# Design review: a minibinder on the paired strands of an ATPase core domain

The target is the ATPase AAA-type core domain-containing protein from *Fundidesulfovibrio magnetotacticus*; the sequence below may be one domain of it. The binder, a 64-residue minibinder, covered a mostly greasy surface made of two target strands and the helices beside them, with a few polar residues at the rim.

Nothing here was measured in a laboratory: a structure prediction model supplied the poses, and its confidence in the interface was the basis for calling every effect.

Target sequence: MHLHPSAQVHVVETLAYLLKMNHKVVITTHSPFILYVINNLIQAHIAYDGNPPEGEFSINPDHVAAYCMGADEPDIVDKDTKLLKLDEIDNVLDAIGREFYDLMNRDIRKHG

Starting binder sequence: PYLVIFIGDPDDEEITPTPNKVTIKDPDNDEEVTVTFDDDPEEVDDDDDSWVVVNDGLLLLLLN

This is the structural model for those sequences.
Amino acid sequence: MHLHPSAQVHVVETLAYLLKMNHKVVITTHSPFILYVINNLIQAHIAYDGNPPEGEFSINPDHVAAYCMGADEPDIVDKDTKLLKLDEIDNVLDAIGREFYDLMNRDIRKHG
Amino acid sequence: PYLVIFIGDPDDEEITPTPNKVTIKDPDNDEEVTVTFDDDPEEVDDDDDSWVVVNDGLLLLLLN
């Protein structure tokens, strides 16, 4: 699954605005791509040592808590890397993709 | 899967959200995090220093 770059920019801009206005944000979603967005912001914080260039937004991972409800290990913050663990997301994306391919193949065989 | 991500104030010792009975504490403080959801998280009022909830509906709008 590919996230369009413009959509990612919109999510980041909204998150930055909300944090500036309210100081605290809770994201609740079934959409796994948000982890990629947050990880990019954490990587920016690490790369700039907490001082991103003017006009750029980053997230201090010490202020992030993330949970994947229903997983064996719901706390998905990696204490070593400070990034969000993507293992559950990768497994879900793989399962969805395989199911779609299986359905397409069955439909073709049934008609062909 | 259902994801809950808290992004808090730089002073983070006070990251104890009250919407939907969500409590976040630093794992180093020997406290566990209790996350409880309603089916409708829109109960969170956008008060000045309270938590702002971004749910699936809002994220879908941003992605389109």

The target strands ran through K24–T29 and V64–C68. V11, L15, L18 and L19 lined one flanking helix, and F33, L35 and I38 lay on another. In the starting pose, the binder's strand 1 (L3 to I7) formed backbone hydrogen bonds with both target strands, while its strand 6 (W51 to V54) paired with K24, V26 and T28. D56, at the start of the binder's helix, bonded with T28, T29 and H30, and L59, L62 and L63 followed it along the target's helices. Each variant below was compared with the reference, meaning the best design up to that point.

## P41F

P41F probably improved binding, according to the prediction, and the variant became the reference. Position 41, in the binder's strand 5, had no lasting contact with the target as proline or as phenylalanine. The changes appeared elsewhere: I7 reached V64, I15 reached Y67, and E13 formed a salt bridge with K24, while Y2 lost its hydrogen bond to T28 and D9 its backbone bond with H23. The contacts do not show how the mutation led to the gain.

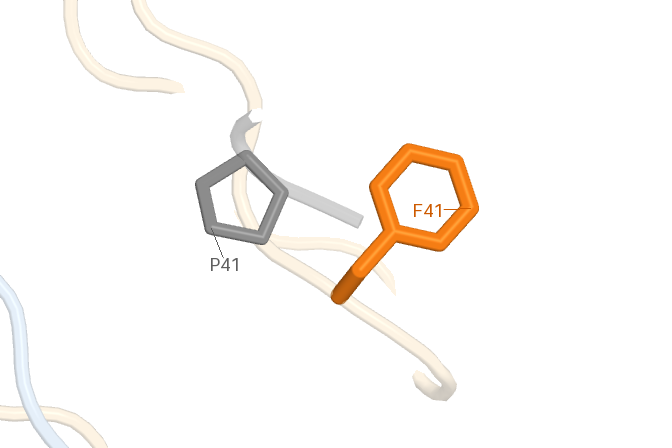
P41F, with the old side chain in gray and the new one in orange; no target residue, which would be blue, is close enough to be drawn. These views use one predicted model apiece and draw its polar contacts as dashes; the text counts only contacts that most of the models share.

## F6A + P17L + W51D

Scored F6A + P17L + W51D. Verdict: a large predicted loss, so the reference stayed. F6, in the middle of strand 1, had rested against V26, A65 and Y67; P17 had touched Y67; and W51 had covered K24, V25 and V26. The variant could not be placed reliably, so there were no new contacts to compare. Removing a large aromatic side chain and putting a charge in place of another plausibly weakened this greasy surface, but the three mutations were not separated.

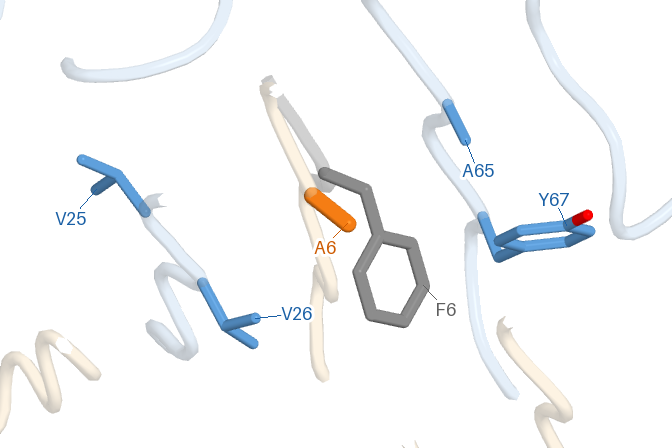
F6A, shown with target residues V25, V26, A65 and Y67.

## V54I

The comment attached to V54I: by prediction, it seemed not to matter for binding. The reference stayed. V54 sat in strand 6, holding backbone hydrogen bonds with V26 and T28 and touching I27. Isoleucine kept all of this and added contact with V25. The likely reason for the small effect is that one aliphatic side chain replaced another of similar size.

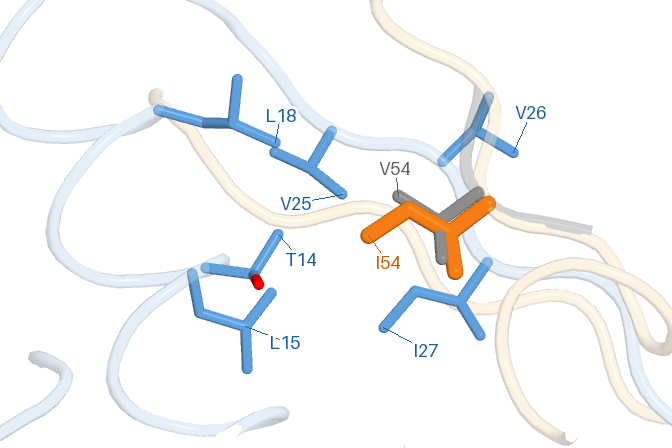
V54I, shown with target residues T14, L15, L18, V25, V26 and I27.

## L3H + I7L

Looked at L3H + I7L. Predicted call: it enhanced binding, and both mutations were carried forward. Both positions lie in strand 1. H3 kept the backbone bond with T29 and the contacts with L35 and C68, but lost side-chain contact with T29. L7 kept the backbone bond with V25, L19 and V64, gave up I59, and gained V25 and I27 as packing partners. Leucine's added contacts with greasy residues may have helped, though the pair was never split.

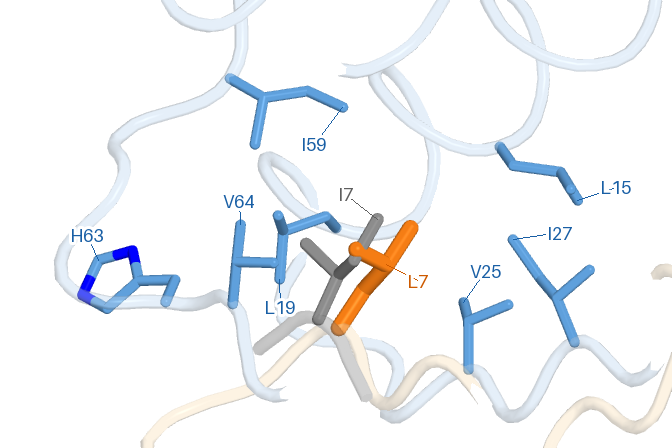
I7L, shown with target residues L15, L19, V25, I27, I59, H63 and V64.

## V54L + L63M

Variant V54L + L63M, scored against the target: a large predicted loss in affinity. The reference stayed. L54 kept its backbone bonds with V26 and T28 and its contact with L15, and even added V11 and I27. M63, on the binder's helix, met H23 where leucine had touched nothing lasting. Meanwhile D56 lost its hydrogen bond to T29. Leucine is no bulkier than the tolerated isoleucine, so size alone does not account for the result; the disturbed D56 contact may have contributed.

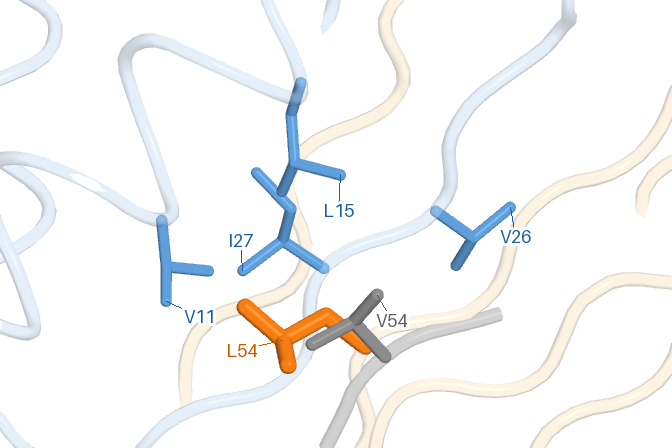
V54L, shown with target residues V11, L15, V26 and I27.

## P19D + L59V + L62E

P19D + L59V + L62E probably impaired binding, in the model's estimate, and the reference stayed. P19, in a loop, had a backbone hydrogen bond with G70; D19 only grazed M69 and G70. On the helix, V59 still touched V11, and position 62 had no lasting contact before or after. V22 also lost Y67, and D56 lost its packing against H30. The weaker hold on G70 may be part of the reason, but the three mutations cannot be told apart.

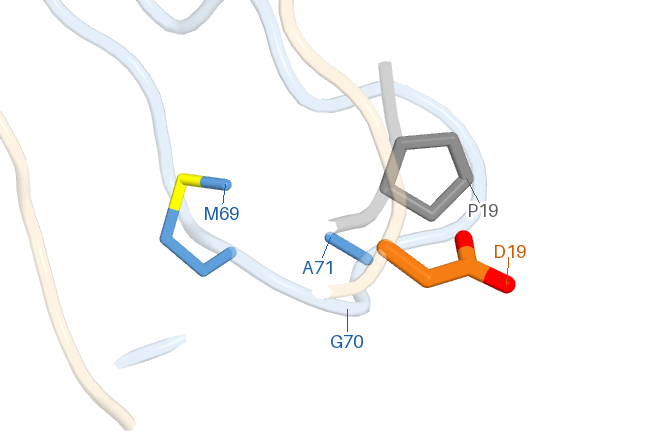
P19D, shown with target residues M69, G70 and A71.

## F6Y + D56S

Scored F6Y + D56S. Verdict: a predicted loss, with the reference unchanged. Y6 kept everything F6 had in this pose, a backbone bond with A65 and contact with its side chain. D56 had bonded with T28, T29 and H30; S56 held none of them, and the pose shifted. V52 also lost its backbone bond with K24. The smaller, uncharged serine probably could not replace aspartate's contacts, although the tyrosine was not tested alone.

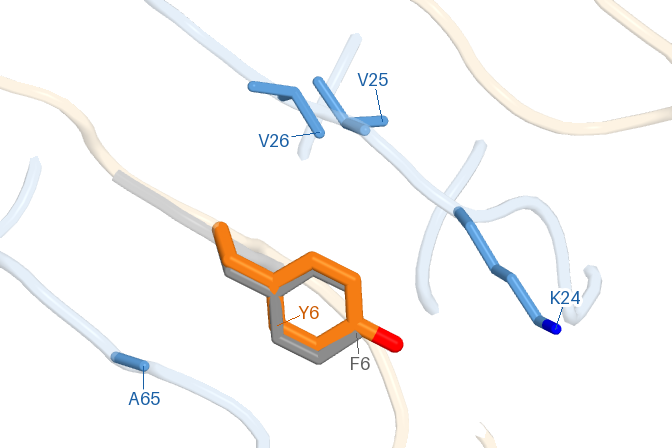
F6Y, shown with target residues K24, V25, V26 and A65.

## L62I

The comment attached to L62I: it seemed to hurt binding, as predicted by the model. The reference stayed. Position 62, on the binder's helix, had no lasting target contact in either form. Several contacts were even gained, including V54 with I27, L63 with H23, and a hydrogen bond from N55 to T28. The contacts do not explain the loss, but this was a single mutation, so the predicted penalty belongs to it.

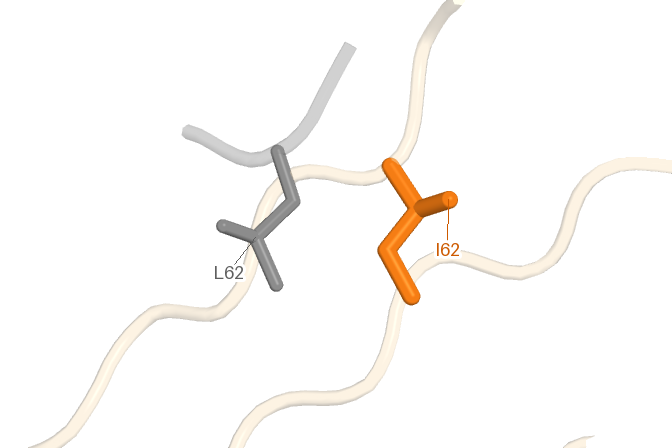
L62I, with no target residue close enough to be drawn.

## K21D + V35F

Looked at K21D + V35F. Predicted call: it sharply reduced binding. The reference stayed. K21, in strand 3, had only brushed M69, while V35, in strand 4, had rested against T28. The model gave no trustworthy placement for the variant, so its contacts cannot be read. One mutation reversed a charge and the other added a bulky ring; either could have been disruptive, and the pair does not say which.

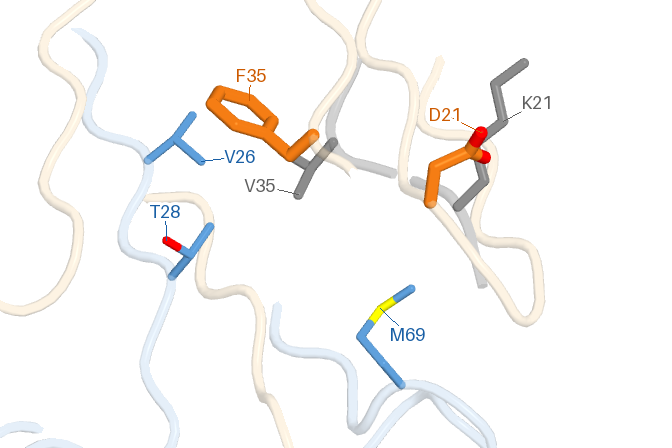
K21D and V35F, shown with target residues V26, T28 and M69.

## D40T + N64H

Variant D40T + N64H, scored against the target: a large loss in predicted affinity, and the reference stayed. D40 lay in a loop and N64 at the end of the chain, and neither position had lasting contact with the target before or after. F37 gained G70 and S50 gained a backbone bond with K24, while P1 lost C68. That one lost contact hardly accounts for so large a drop, which remains unexplained.

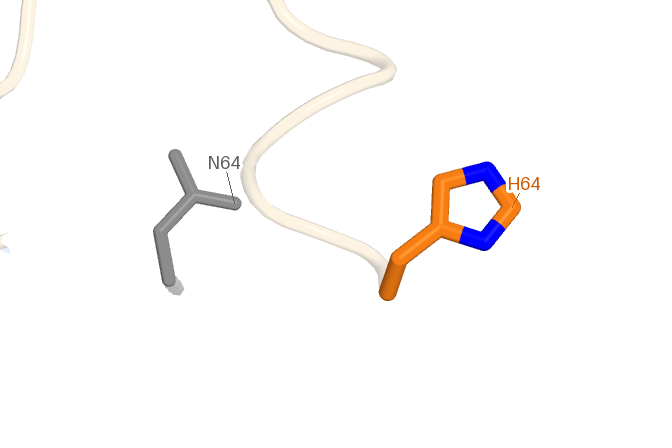
N64H, with no target residue close enough to be drawn.

## G8V + E42L

G8V + E42L probably made no difference to binding, by the computed ranking. The reference stayed. G8, in the loop after strand 1, had a backbone bond with H63; V8 kept it and added contact with K24. E42, in strand 5, gave up its hydrogen bond to T28, and L42 lay against T28 and M69 instead. F6 gained V26 and Y67, but L7 lost I27 and V64. The inference is that greasy contacts roughly offset the lost polar one.

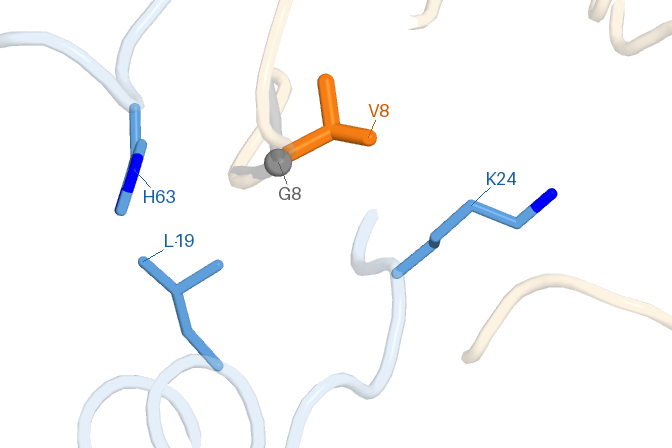
G8V, shown with target residues L19, K24 and H63.

## Y2V + H3Y

Scored Y2V + H3Y. Verdict: neutral, as predicted, and the reference stayed. Y2, just before strand 1, had a hydrogen bond to T28 and lay against T28, T29, H30 and M69. The smaller V2 kept H30, M69 and the backbone bond with M69. Y3 kept the backbone bond with T29 and the contacts with L35 and C68. The retained contacts probably explain why so little changed.

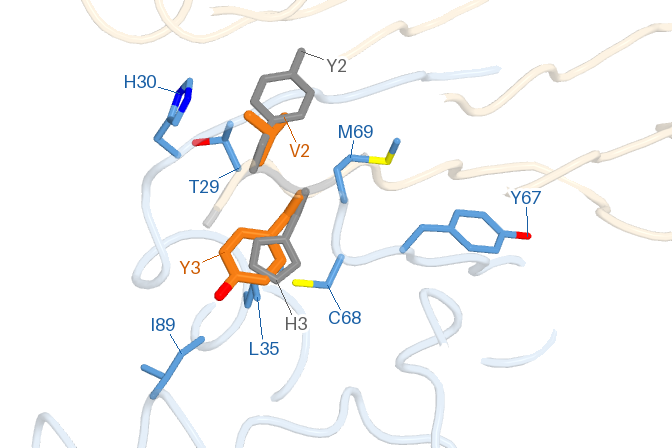
Y2V and H3Y, shown with target residues T29, H30, L35, Y67, C68, M69 and I89.

## D11K + W51F + L63M

The comment attached to D11K + W51F + L63M: it seemed to help binding, by prediction. All three mutations entered the reference. Position 11, in a loop, touched nothing lasting as aspartate or lysine. F51 kept K24 but lost V26. M63 met A7 and Q8, where leucine had made no lasting contact. L7 also gained L15, and P19 gained G70. Methionine's longer side chain may have contributed, but the shares of the three mutations are unknown.

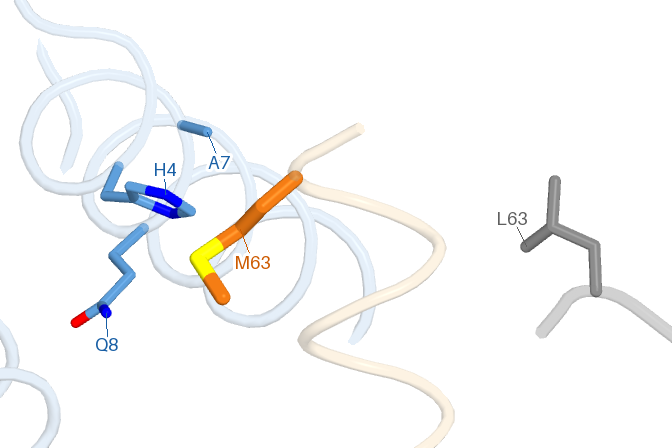
L63M, shown with target residues H4, A7 and Q8.

## P10V + F37Y

Looked at P10V + F37Y. Predicted call: it enhanced binding, and both mutations were carried forward. Position 10, in the loop after strand 1, made only glancing contact in either form, with valine exchanging V64 for K24 while staying near D62, H63 and A65. Y37, in strand 4, kept its aromatic ring and its contacts with M69 and G70. F6 gained V26 and Y67, and I5 gained A66 but lost I27 and I38. The fuller contacts around F6 may have helped, though neither mutation was isolated.

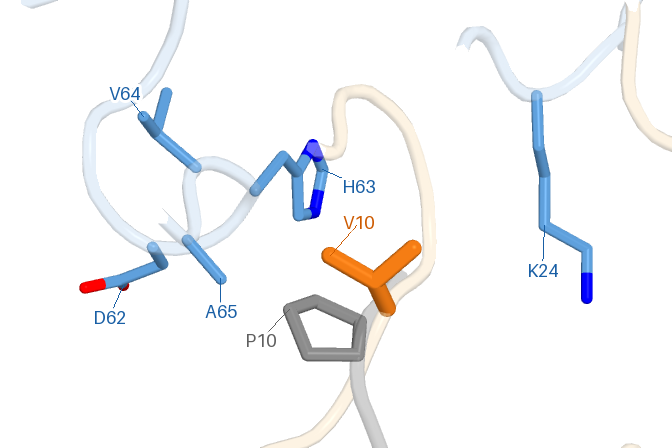
P10V, shown with target residues K24, D62, H63, V64 and A65.

## V54L + L62I

Variant V54L + L62I, scored against the target: a large predicted loss in affinity. The reference stayed. V54 had touched V25 and I27 and held backbone bonds with V26 and T28. L62 now rested against V11 and T14, and its backbone bonded to H10. No dependable pose came back for the variant, so the new contacts are unknown. L62I had already been predicted to cost something alone, but the division of this larger loss is open.

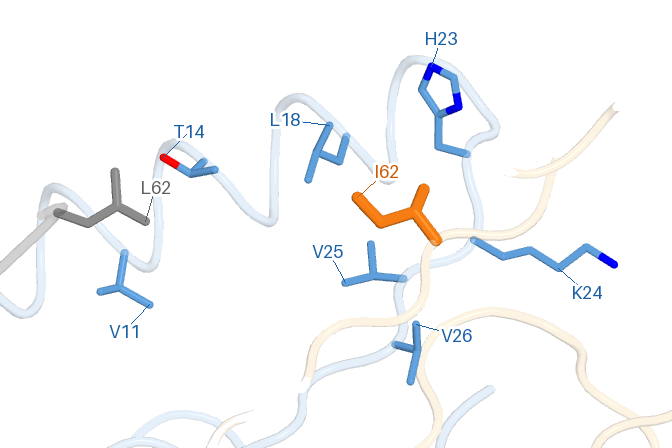
L62I alongside V54L, shown with target residues V11, T14, L18, H23, K24, V25 and V26.

## P1S + L62I

P1S + L62I probably impaired binding badly, in the model's estimate, and the reference stayed. P1, at the start of the chain, had only skimmed T29, H30 and C68, whereas L62 had the contacts with H10, V11 and T14 described above. Again the predicted placement was too uncertain to read. L62I is the likelier contributor given its loss when tested alone, but P1S cannot be cleared from this pair.

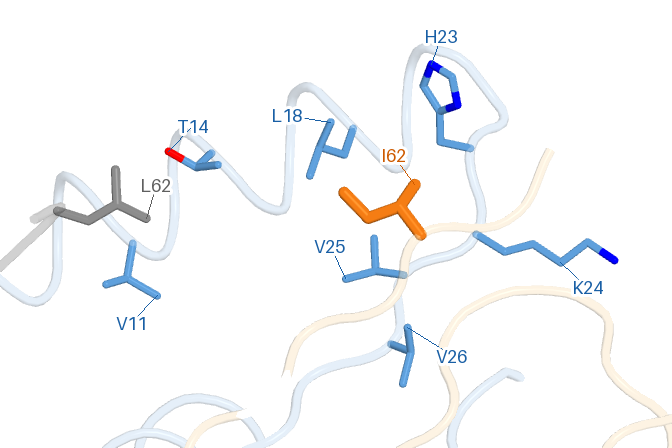
L62I alongside P1S, shown with target residues V11, T14, L18, H23, K24, V25 and V26.

## P1S + S50G + L60D

Scored P1S + S50G + L60D. Verdict: a predicted loss, with the reference unchanged. S1 skimmed the same three residues as P1, and position 60, on the helix, had no lasting contact in either form. S50, in the loop before strand 6, had a backbone bond with K24; G50 merely came near that residue. L7 also lost V25. These two lost contacts fit the lower ranking, but do not assign it to one mutation.

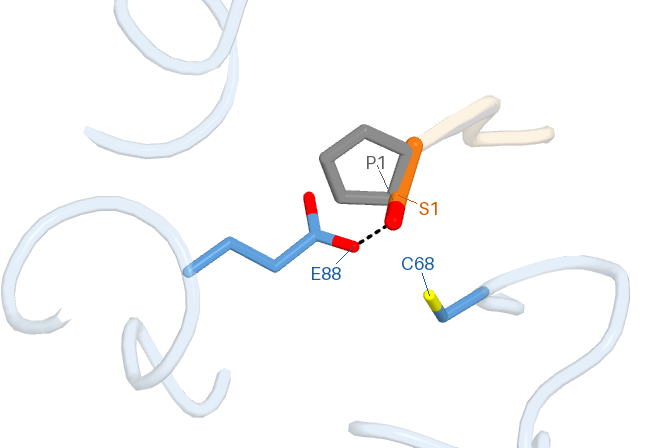
P1S, shown with target residues C68 and E88.

## N55P

The comment attached to N55P: it seemed to hurt binding badly, by prediction. The reference stayed. Position 55, in the short loop between strand 6 and the helix, brushed T28 in both forms. The losses lay elsewhere: L7 left L19 and V25, and V53 left V26. Proline's rigid ring may have disturbed the backbone here, and as a lone mutation it carries the whole predicted penalty.

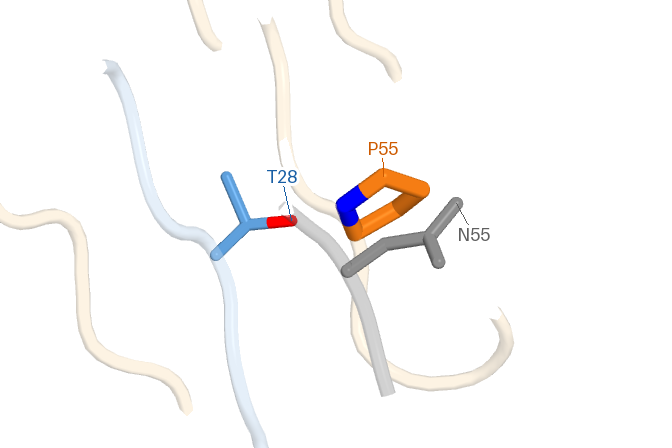
N55P, shown with target residue T28.

## Y2A + V22A

Looked at Y2A + V22A. Predicted call: it sharply reduced binding, and the reference stayed. A2 kept H30 and the backbone bond with M69 but lost packing against T28 and M69. A22, in strand 3, kept M69 and lost Y67. L7 also lost L15, and E42 lost its hydrogen bond to H30. Alanine's small side chain probably left both sites underfilled, though the pair does not show which mattered more.

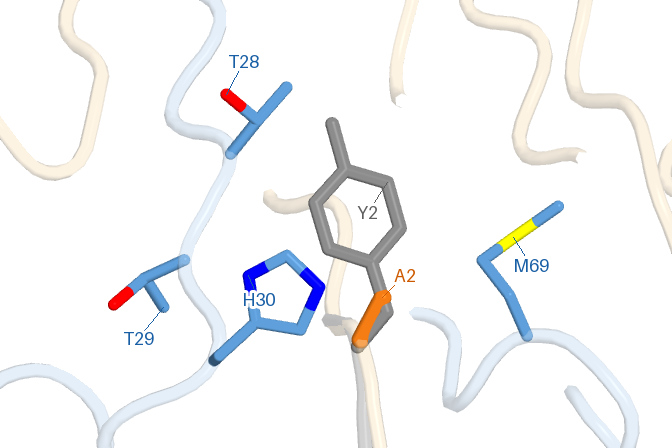
Y2A, shown with target residues T28, T29, H30 and M69.

## The best design

The overall best was the reference set by P10V + F37Y. It carried eight mutations from the start: L3H, I7L, P10V, D11K, F37Y, P41F, W51F and L63M. Its predicted improvement over the starting design was large, and its modelled interface was confident. Whether it binds in reality is unknown.

Final binder sequence: PYHVIFLGDVKDEEITPTPNKVTIKDPDNDEEVTVTYDDDFEEVDDDDDSFVVVNDGLLLLLMN

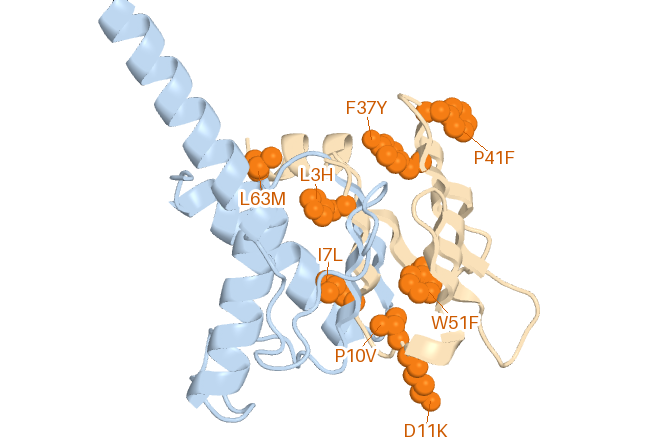
The whole final complex, with the target in pale blue, the binder in pale orange, and side chains that differ from the start as orange spheres.

## What this target wants from a binder

The predictions favored a binder whose strand 1 paired with both target strands and whose strand 6 paired with K24, V26 and T28. In strand 1, greasy side chains suited positions 5 to 7. Phenylalanine at 6 was the safest choice: alanine and tyrosine appeared only in losing combinations, although tyrosine kept its local contacts. Leucine at 7 came with a gain but was not isolated. Position 3 was more permissive, since leucine, histidine and tyrosine all kept the backbone bond with T29. At position 2, valine was tolerated alongside H3Y, while alanine appeared in a severe loss, so some bulk near H30 and M69 seems wise.

In strand 6, position 51 is best kept aromatic near K24; phenylalanine came with a gain, and aspartate with a severe loss. Position 54 accepted valine or isoleucine, but leucine featured in two severe losses, never alone. Aspartate at 56 suited the polar patch of T28, T29 and H30, with serine a doubtful substitute.

On the helix, leucine at 62 was the clearest preference. Isoleucine lost alone and in two combinations, and glutamate appeared in another loss. Methionine at 63 is promising but unproven, having appeared in both a gain and a loss.

The predictions argue most directly against proline at 55. They also advise caution with charge or extra bulk at 21 and 35, with alanine at 22, and with replacing P19 near G70 or S50 near K24, though all of those came in combinations. Positions without target contact were not free to change either: P41F was predicted to help, and D40T + N64H to do serious harm, for reasons the contacts do not reveal.